# Side-chain swaps in a minibinder against a Nocardiopsis H-type lectin domain-containing protein

The target was an H-type lectin domain-containing protein from Nocardiopsis.

Target sequence, possibly one domain of the protein: MSMYPWRAGEVITAERLTAGMQRGMVAVELTEEIENTGSNNNQWANTYRRGSVRVTFDVPFAEVPTIQVTPRTNSPGVFLEASYTDVSTTGVTIFAARGNTTATNVDWLAIGRPAL

Starting binder: HSLEEKLKNLTEEQAENFLYALYEFIMNQPPSEYEPVPLQILLDIMQAIMQGEYYKIAGYYEKLLEYFSPEQREKAEKKMKEVLQ

The predicted pose of the binder on its target:
Amino acid sequence: MSMYPWRAGEVITAERLTAGMQRGMVAVELTEEIENTGSNNNQWANTYRRGSVRVTFDVPFAEVPTIQVTPRTNSPGVFLEASYTDVSTTGVTIFAARGNTTATNVDWLAIGRPAL
Amino acid sequence: HSLEEKLKNLTEEQAENFLYALYEFIMNQPPSEYEPVPLQILLDIMQAIMQGEYYKIAGYYEKLLEYFSPEQREKAEKKMKEVLQ
Repeated sequence: MSMYPWRAGEVITAERLTAGMQRGMVAVELTEEIENTGSNNNQWANTYRRGSVRVTFDVPFAEVPTIQVTPRTNSPGVFLEASYTDVSTTGVTIFAARGNTTATNVDWLAIGRPAL
Repeated sequence: HSLEEKLKNLTEEQAENFLYALYEFIMNQPPSEYEPVPLQILLDIMQAIMQGEYYKIAGYYEKLLEYFSPEQREKAEKKMKEVLQ
């Protein structure tokens, strides 16, 4: 759904403005070891670490919001991924993955129409 | 001074106020007269604020203005200058 202005007659309050743009940061523990399944019989194990966490929005949205996630790193250019799934009006599941066991901080942003 | 000059040296508080005012402005535009503004640009501004990279906001604002009509740009500039006073 493309973004449109508030519906006609809708009152905008400070509470609704704050609830329409929610954000935070979570530390994602990378508890799962994943083996890449390429058809390679050499001794090289191509593995990575992955984890997830469920974020519940402080205020639910009226419709499923638009989400953005960004992993934080001191080492740009190395394998590091953040993604999300299961977006609902009440929350989102955030994944992070990297090549080692270091927990990964992920910034998350949600924007949409609040349920207020 | 010009809005462009004010955007070069935003404090955290000013950047937050700018974001909320911009969201309010966009969400109050008439639904049928203007091209929809992508929420992704507002998300980019939000991310810049979260990371303390306030200098990026000017560039994101310029991108957002590409979706505004000349009339909307004039109204937005007036409102945003007032917010940053």

All structures and binding outcomes here were computed, not measured.

## Mutant 1: Pro30→Glu

The binder's Pro30 sat in a loop and had no lasting contact with the target. With Pro30→Glu included, the binder was predicted to underperform the starting design, which remained the current lead. The mutant could not be placed reliably on the target. Proline restricts the backbone, so losing it may have loosened the loop.

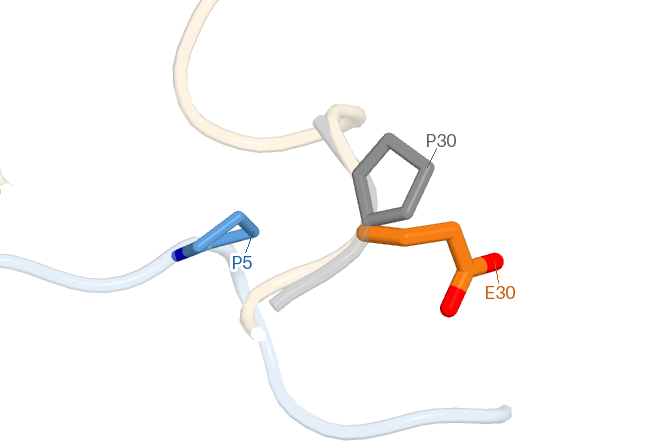
Pro30→Glu overlaid on the earlier pose near target Pro5, with the old side chain gray, the new one orange and the target's residues blue. Here and below, any dashes link polar atoms that lie close in one sampled model; some don't hold up in repeat predictions, and the text doesn't count them.

## Mutant 2: Met27→Val and Gln29→Trp

Met27, in binder helix 2, lay against target Trp6 and Arg113 and shared a backbone hydrogen bond with Trp6. The binder's loop residue Gln29 grazed target Pro5. In silico, Met27→Val with Gln29→Trp lowered affinity, and both were dropped. No dependable complex emerged. Valine's shorter reach or tryptophan's bulk could have been responsible.

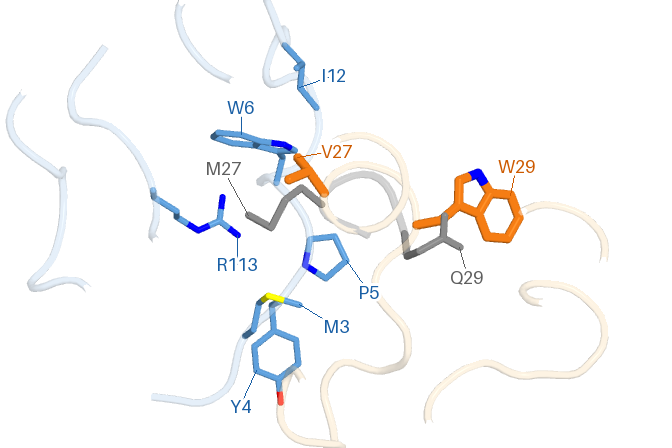
Met27→Val and Gln29→Trp overlaid on the earlier pose, near target Pro5, Trp6 and Arg113.

## Mutant 3: Leu43→Phe

Leu43, in binder helix 3, nestled against target Thr66, Gln68, Leu109 and Ile111. Next to the current lead, the Leu43→Phe variant was predicted to bind about equally well, so leucine stayed.

The ring kept those partners and added target Ala110. Binder Tyr20, Met27 and Met46 also reached target Thr18, Tyr4 and Ile111, respectively. However, binder Tyr23 lost target Ile111, and binder Gln51 lost its hydrogen bond to target Asp107. The gains and losses may have cancelled.

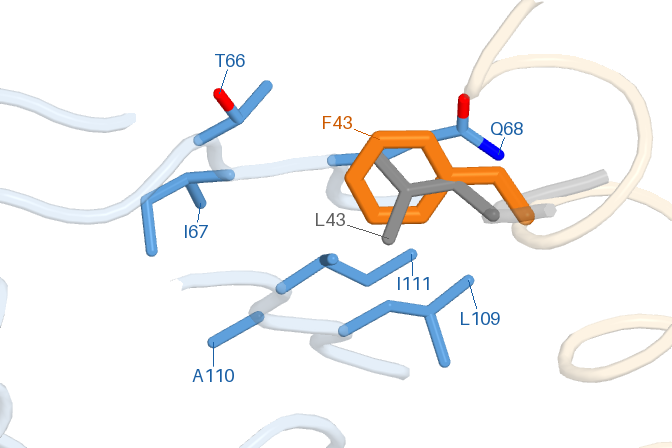
Leu43→Phe among target Thr66, Gln68, Leu109, Ala110 and Ile111.

## Mutant 4: Asp44→Asn

Asp44, in binder helix 3, only brushed target Gln68. The swap was Asp44→Asn, and predicted affinity improved, making this the current lead. Asn44 touched Gln68 just as lightly, so contacts did not explain the gain. Asparagine is similar in size but neutral, and shedding a charge at the interface edge may have helped.

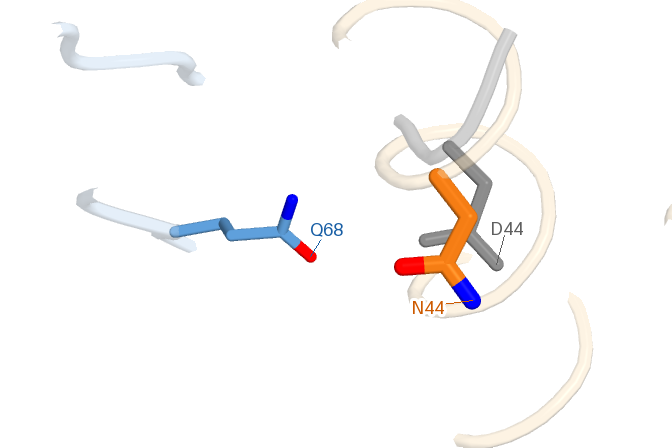
Asp44→Asn beside target Gln68.

## Mutant 5: Leu64→Val

Leu64, in binder helix 4, had no regular partner on the target. As long as it carried Leu64→Val, the binder was expected to trail the current lead, and the swap was discarded. Val64 also stayed off the target, although binder Gln40 gained a hydrogen bond to target Gln68. Valine is smaller and less suited to helices, so it may have weakened the binder's own fold.

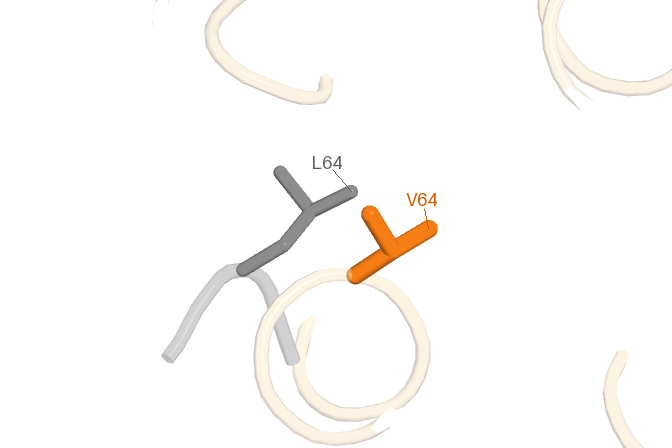
Leu64→Val, with no target residue close enough to draw.

## Mutant 6: Glu16→Ser and Tyr20→Val

In binder helix 2, Glu16 formed a salt bridge with target Arg23, while Tyr20 rested on target Leu17, Thr18 and Met21. In silico, Glu16→Ser with Tyr20→Val left affinity about the same, and neither was kept.

The binder shifted, Ser16 made no sustained contact, and Val20 still reached target Leu17 and Met21. The salt bridge therefore seemed dispensable, though the second swap or the shift could have masked its loss.

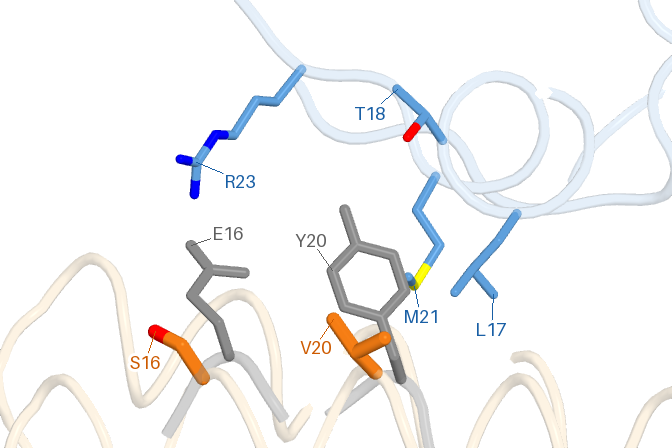
Glu16→Ser and Tyr20→Val near target Leu17, Thr18, Met21 and Arg23.

## Mutant 7: Leu43→Phe alongside Asn44

Binder Leu43 still contacted target Thr66, Gln68, Leu109 and Ile111, now with Asn44 as its neighbour in the helix. Next to the current lead, the Leu43→Phe variant was predicted to bind worse and was set aside. Its placement was uncertain, leaving no contacts to interpret. The same swap had been neutral earlier, so its effect may have depended on the surrounding sequence.

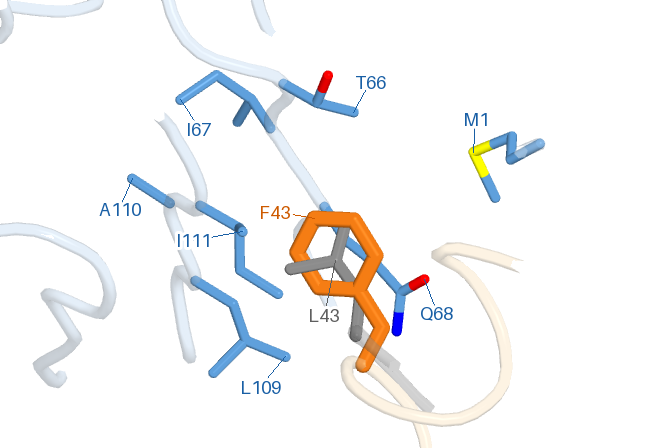
Leu43→Phe with target Thr66, Gln68, Leu109 and Ile111.

## Mutant 8: Glu16→Arg and Leu43→Trp

Binder Glu16 paired with target Arg23, and binder Leu43 occupied the patch around target Gln68 and Leu109. The swaps were Glu16→Arg and Leu43→Trp, and predicted affinity fell sharply. Both were rejected, and no credible binding geometry was found. Arginine may have repelled target Arg23 and tryptophan may have crowded the patch, but their effects could not be separated here.

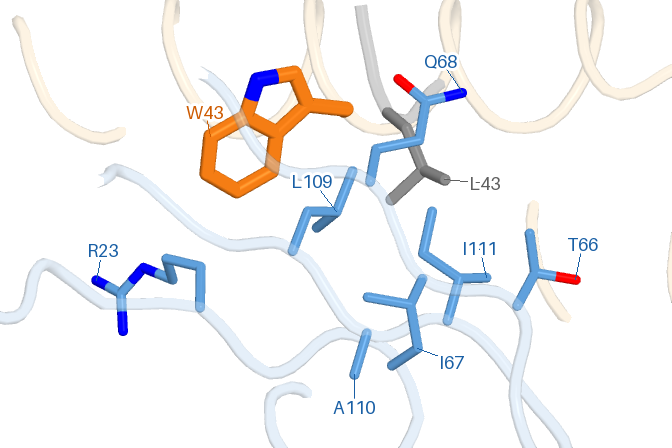
Leu43→Trp with target Arg23, Gln68, Leu109 and Ile111.

## Mutant 9: Tyr23→Val

Tyr23, in binder helix 2, touched target Trp6, Leu17, Gly20, Met21 and Ile111, and hydrogen-bonded to the backbone of target Gly112. With Tyr23→Val included, the binder was predicted to fall far behind the current lead, so tyrosine stayed. The mutant had no reliable position on the target. Valine probably could not fill this largely hydrophobic site, and its side chain offered no hydrogen bond.

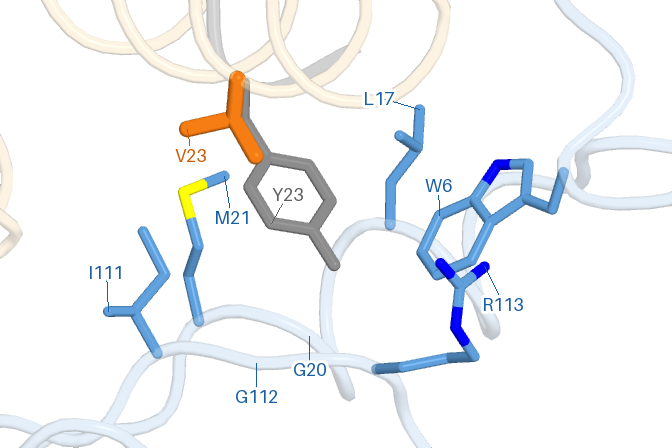
Tyr23→Val overlaid on the earlier pose, among target Trp6, Leu17, Met21, Ile111 and Gly112.

## Mutant 10: Asn44→Asp and Tyr60→Phe

Binder Asn44 skimmed target Gln68, while Tyr60, in binder helix 4, had no persistent target contact. In silico, Asn44→Asp with Tyr60→Phe reduced affinity, and the current lead stood. The modelled complex was too uncertain to read. Restoring aspartate plausibly undid the earlier gain, while the effect of removing Tyr60's hydroxyl remained unknown.

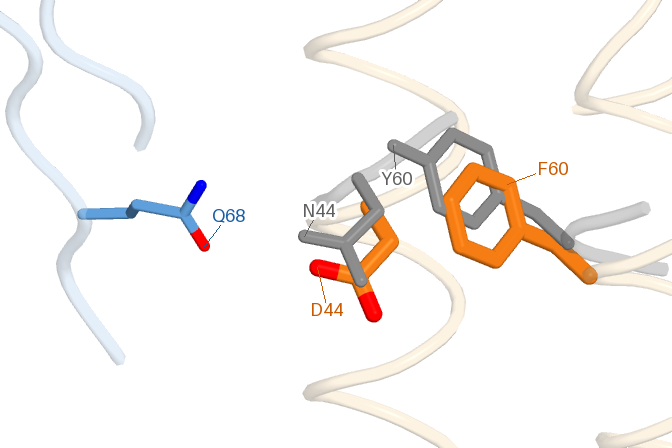
Asn44→Asp and Tyr60→Phe, shown with target Gln68.

## Mutant 11: Glu24→Met and Leu43→Tyr

Glu24, in binder helix 2, leaned on target Ile12 and Leu17, and binder Leu43 met target Thr66, Gln68, Leu109 and Ile111. Beside the current lead, the variant with Glu24→Met and Leu43→Tyr was predicted to bind far worse and was dropped. It gave no trustworthy complex. A large ring at position 43 was again a suspect, although methionine could have contributed.

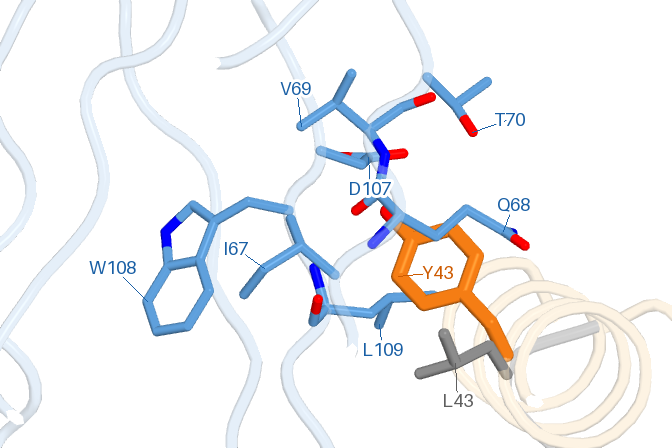
Leu43→Tyr overlaid on the earlier pose, near target Gln68, Thr70, Asp107 and Leu109.

## Mutant 12: Met50→Lys

Met50, in binder helix 3, lay across target Asp107 and Leu109. The swap was Met50→Lys, and computed affinity worsened greatly, so methionine was retained. The binding geometry was unresolved. Although lysine could in principle pair with Asp107, its charge may have been poorly tolerated beside the target's hydrophobic Leu109 and positive Arg23.

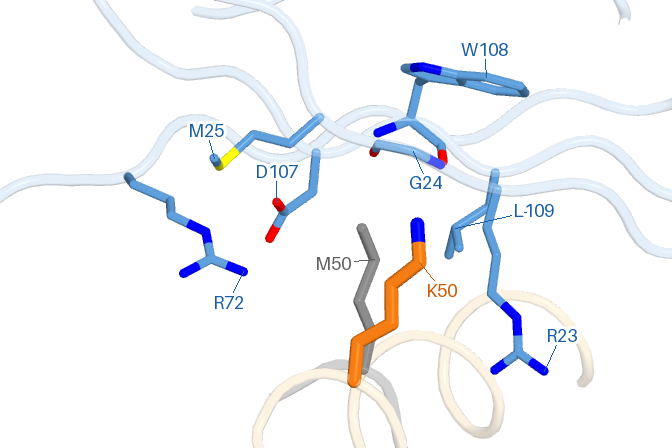
Met50→Lys overlaid on the earlier pose, near target Arg23, Arg72, Asp107 and Leu109.

## Mutant 13: Leu43→Ala and Gly59→Ala

Binder Leu43 pressed against target Thr66, Gln68, Leu109 and Ile111, whereas Gly59, in binder helix 4, had no stable target contact. With Leu43→Ala and Gly59→Ala included, the binder was predicted to outbind the current lead by a wide margin, and it took over that role.

Ala43 touched only target Gln68, and Ala59 stayed off the interface. Binder Asn44 gained a hydrogen bond to target Gln68, binder Met27 reached target Pro5, and binder Leu39 lost target Ile111. A smaller residue at 43 may have let helix 3 settle better, while replacing flexible glycine may have steadied helix 4. Neither swap was tested alone, so neither could take the credit.

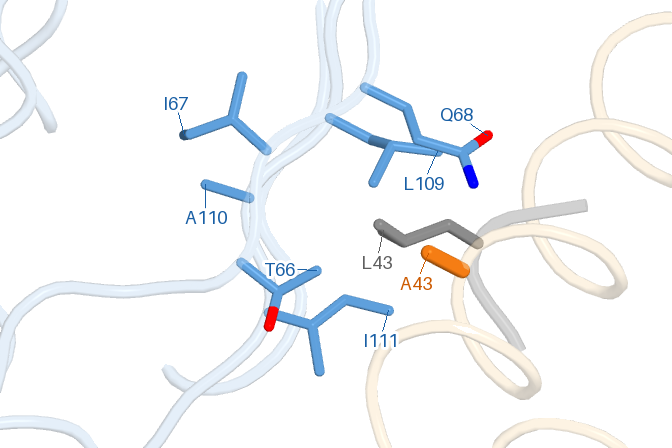
Leu43→Ala among target Thr66, Gln68, Leu109 and Ile111.

## Mutant 14: Glu4→Met

Glu4, in binder helix 1, lay away from the target. In silico, Glu4→Met made little difference to affinity and was not carried forward. Met4 found no partner either, which probably explained the tolerance. Binder Tyr23, Glu24 and Met27 lost contact with target Trp6, Ile12 and Pro5, respectively, at no evident cost.

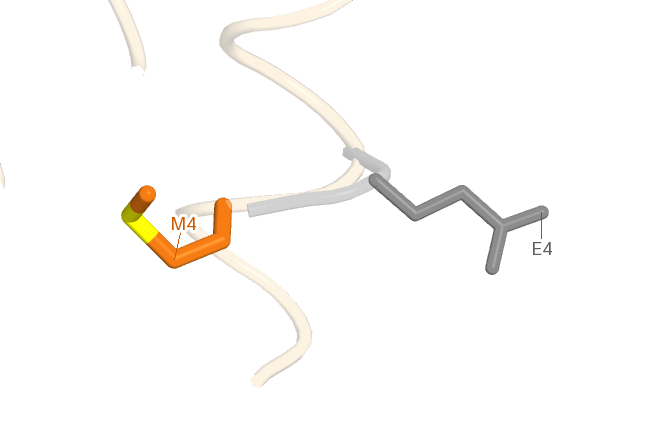
Glu4→Met, with the old binder overlaid on the new pose and no target residue near enough to draw.

## Mutant 15: Pro38→Arg

Pro38, in binder helix 3, did not consistently touch the target. Next to the current lead, the Pro38→Arg variant was predicted to bind better and replaced it. Arg38 made no lasting contact, and binder Met27 lost target Pro5, so contacts did not account for the gain. Proline lacks the backbone NH used in helical hydrogen bonds, and replacing it may have benefited the helix. The added charge could also have mattered.

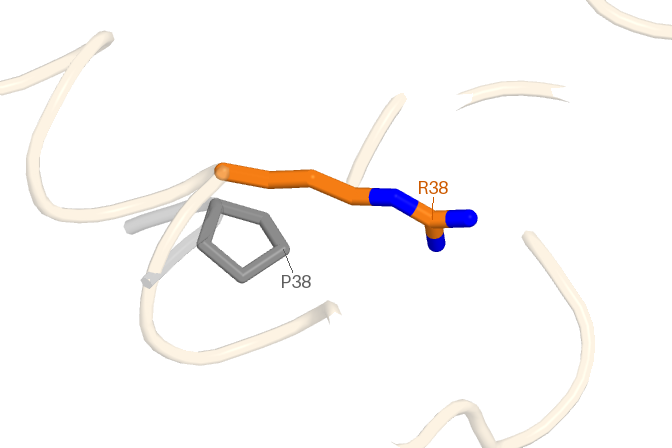
Pro38→Arg, with no target residue within drawing range.

## Mutant 16: Tyr20→Asn

Binder Tyr20 now covered target Leu17 and Met21 and hydrogen-bonded to target Arg23. The swap was Tyr20→Asn, and predicted affinity held roughly level, leaving the current lead in place. Asn20 kept only the Leu17 contact. Together with the earlier valine result, this suggested that the aromatic ring was optional here.

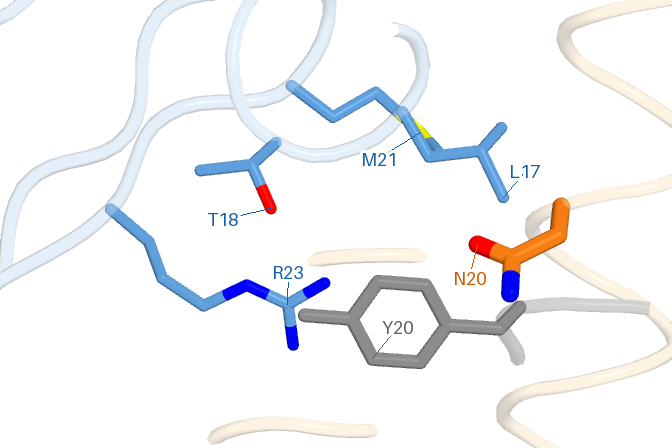
Tyr20→Asn near target Leu17, Thr18, Met21 and Arg23.

## Mutant 17: Glu24→Asp and Pro31→Asp

Binder Glu24 rested on target Ile12, and the binder's loop residue Pro31 grazed target Arg7. With Glu24→Asp and Pro31→Asp included, the binder was expected to track the current lead closely, and neither was adopted.

Asp24 only brushed target Leu17, and Asp31 had no regular partner. Binder Met27 traded its packing against target Trp6 for a backbone hydrogen bond with target Arg113, and binder Leu39 regained target Ile111. These adjustments may have offset one another.

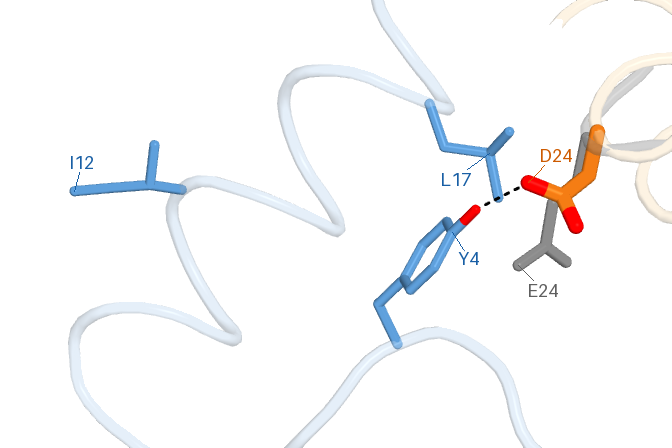
Glu24→Asp near target Tyr4, Ile12 and Leu17.

## Mutant 18: Ala43→Trp

Binder Ala43 contacted only target Gln68. In silico, Ala43→Trp cut affinity steeply, so alanine stayed. No convincing bound arrangement emerged. This single swap gave the clearest sign that tryptophan was probably too bulky for the site.

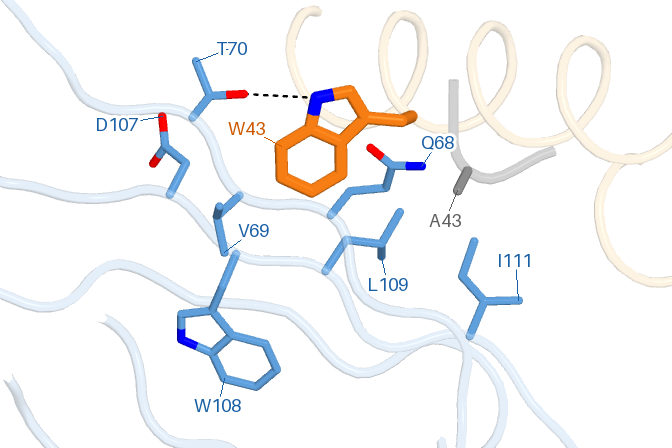
Ala43→Trp among target Gln68, Thr70, Asp107, Leu109 and Ile111.

## The final design: Pro38→Arg, Leu43→Ala, Asp44→Asn and Gly59→Ala

Mutant 15 was the best design overall. It was predicted to bind far better than the start, and its interface was modelled with confidence.

Final binder: HSLEEKLKNLTEEQAENFLYALYEFIMNQPPSEYEPVRLQILANIMQAIMQGEYYKIAAYYEKLLEYFSPEQREKAEKKMKEVLQ

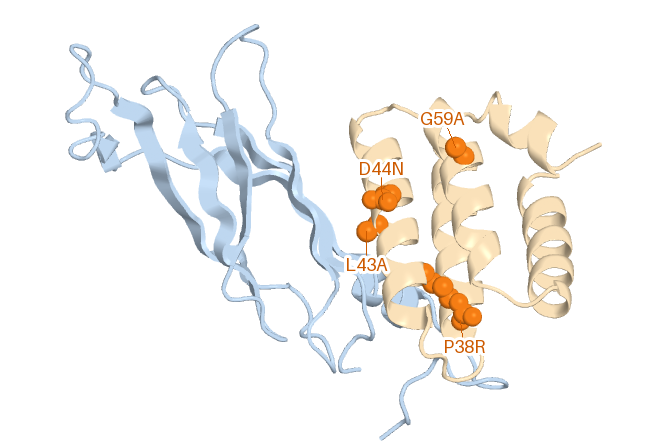
The whole final complex, with the target pale blue, the binder pale orange and the side chains that differ from the start as orange spheres.

## What this target wants from a binder

The predictions favored an interface carried by binder helices 2 and 3. The clearest preferences were for aromatic Tyr23, which reached the hydrophobic site around target Trp6, Leu17, Met21 and Ile111, and for nonpolar Met50 over target Asp107 and Leu109. Binder Leu19, Met27, Leu42 and Met46 added hydrophobic contacts, though none was tested alone.

Facing target Gln68, the predictions favored neutral Asn44 and small Ala43, the latter tested only together with Ala59. They also preferred arginine to proline at binder position 38, outside the direct contacts. Binder Glu35 formed a salt bridge with target Arg113, and binder Gln47 and Gln51 hydrogen-bonded to target Thr70 and Asp107, but their importance went untested. Binder positions 16, 20 and 24 tolerated smaller side chains despite touching the target.

The predictions argued most strongly against valine at binder position 23, lysine at 50 and tryptophan at 43, where other rings never helped either. Glutamate at 30 and valine at 64 were also disfavored, suggesting that the binder's own structure needed as much care as its contacts.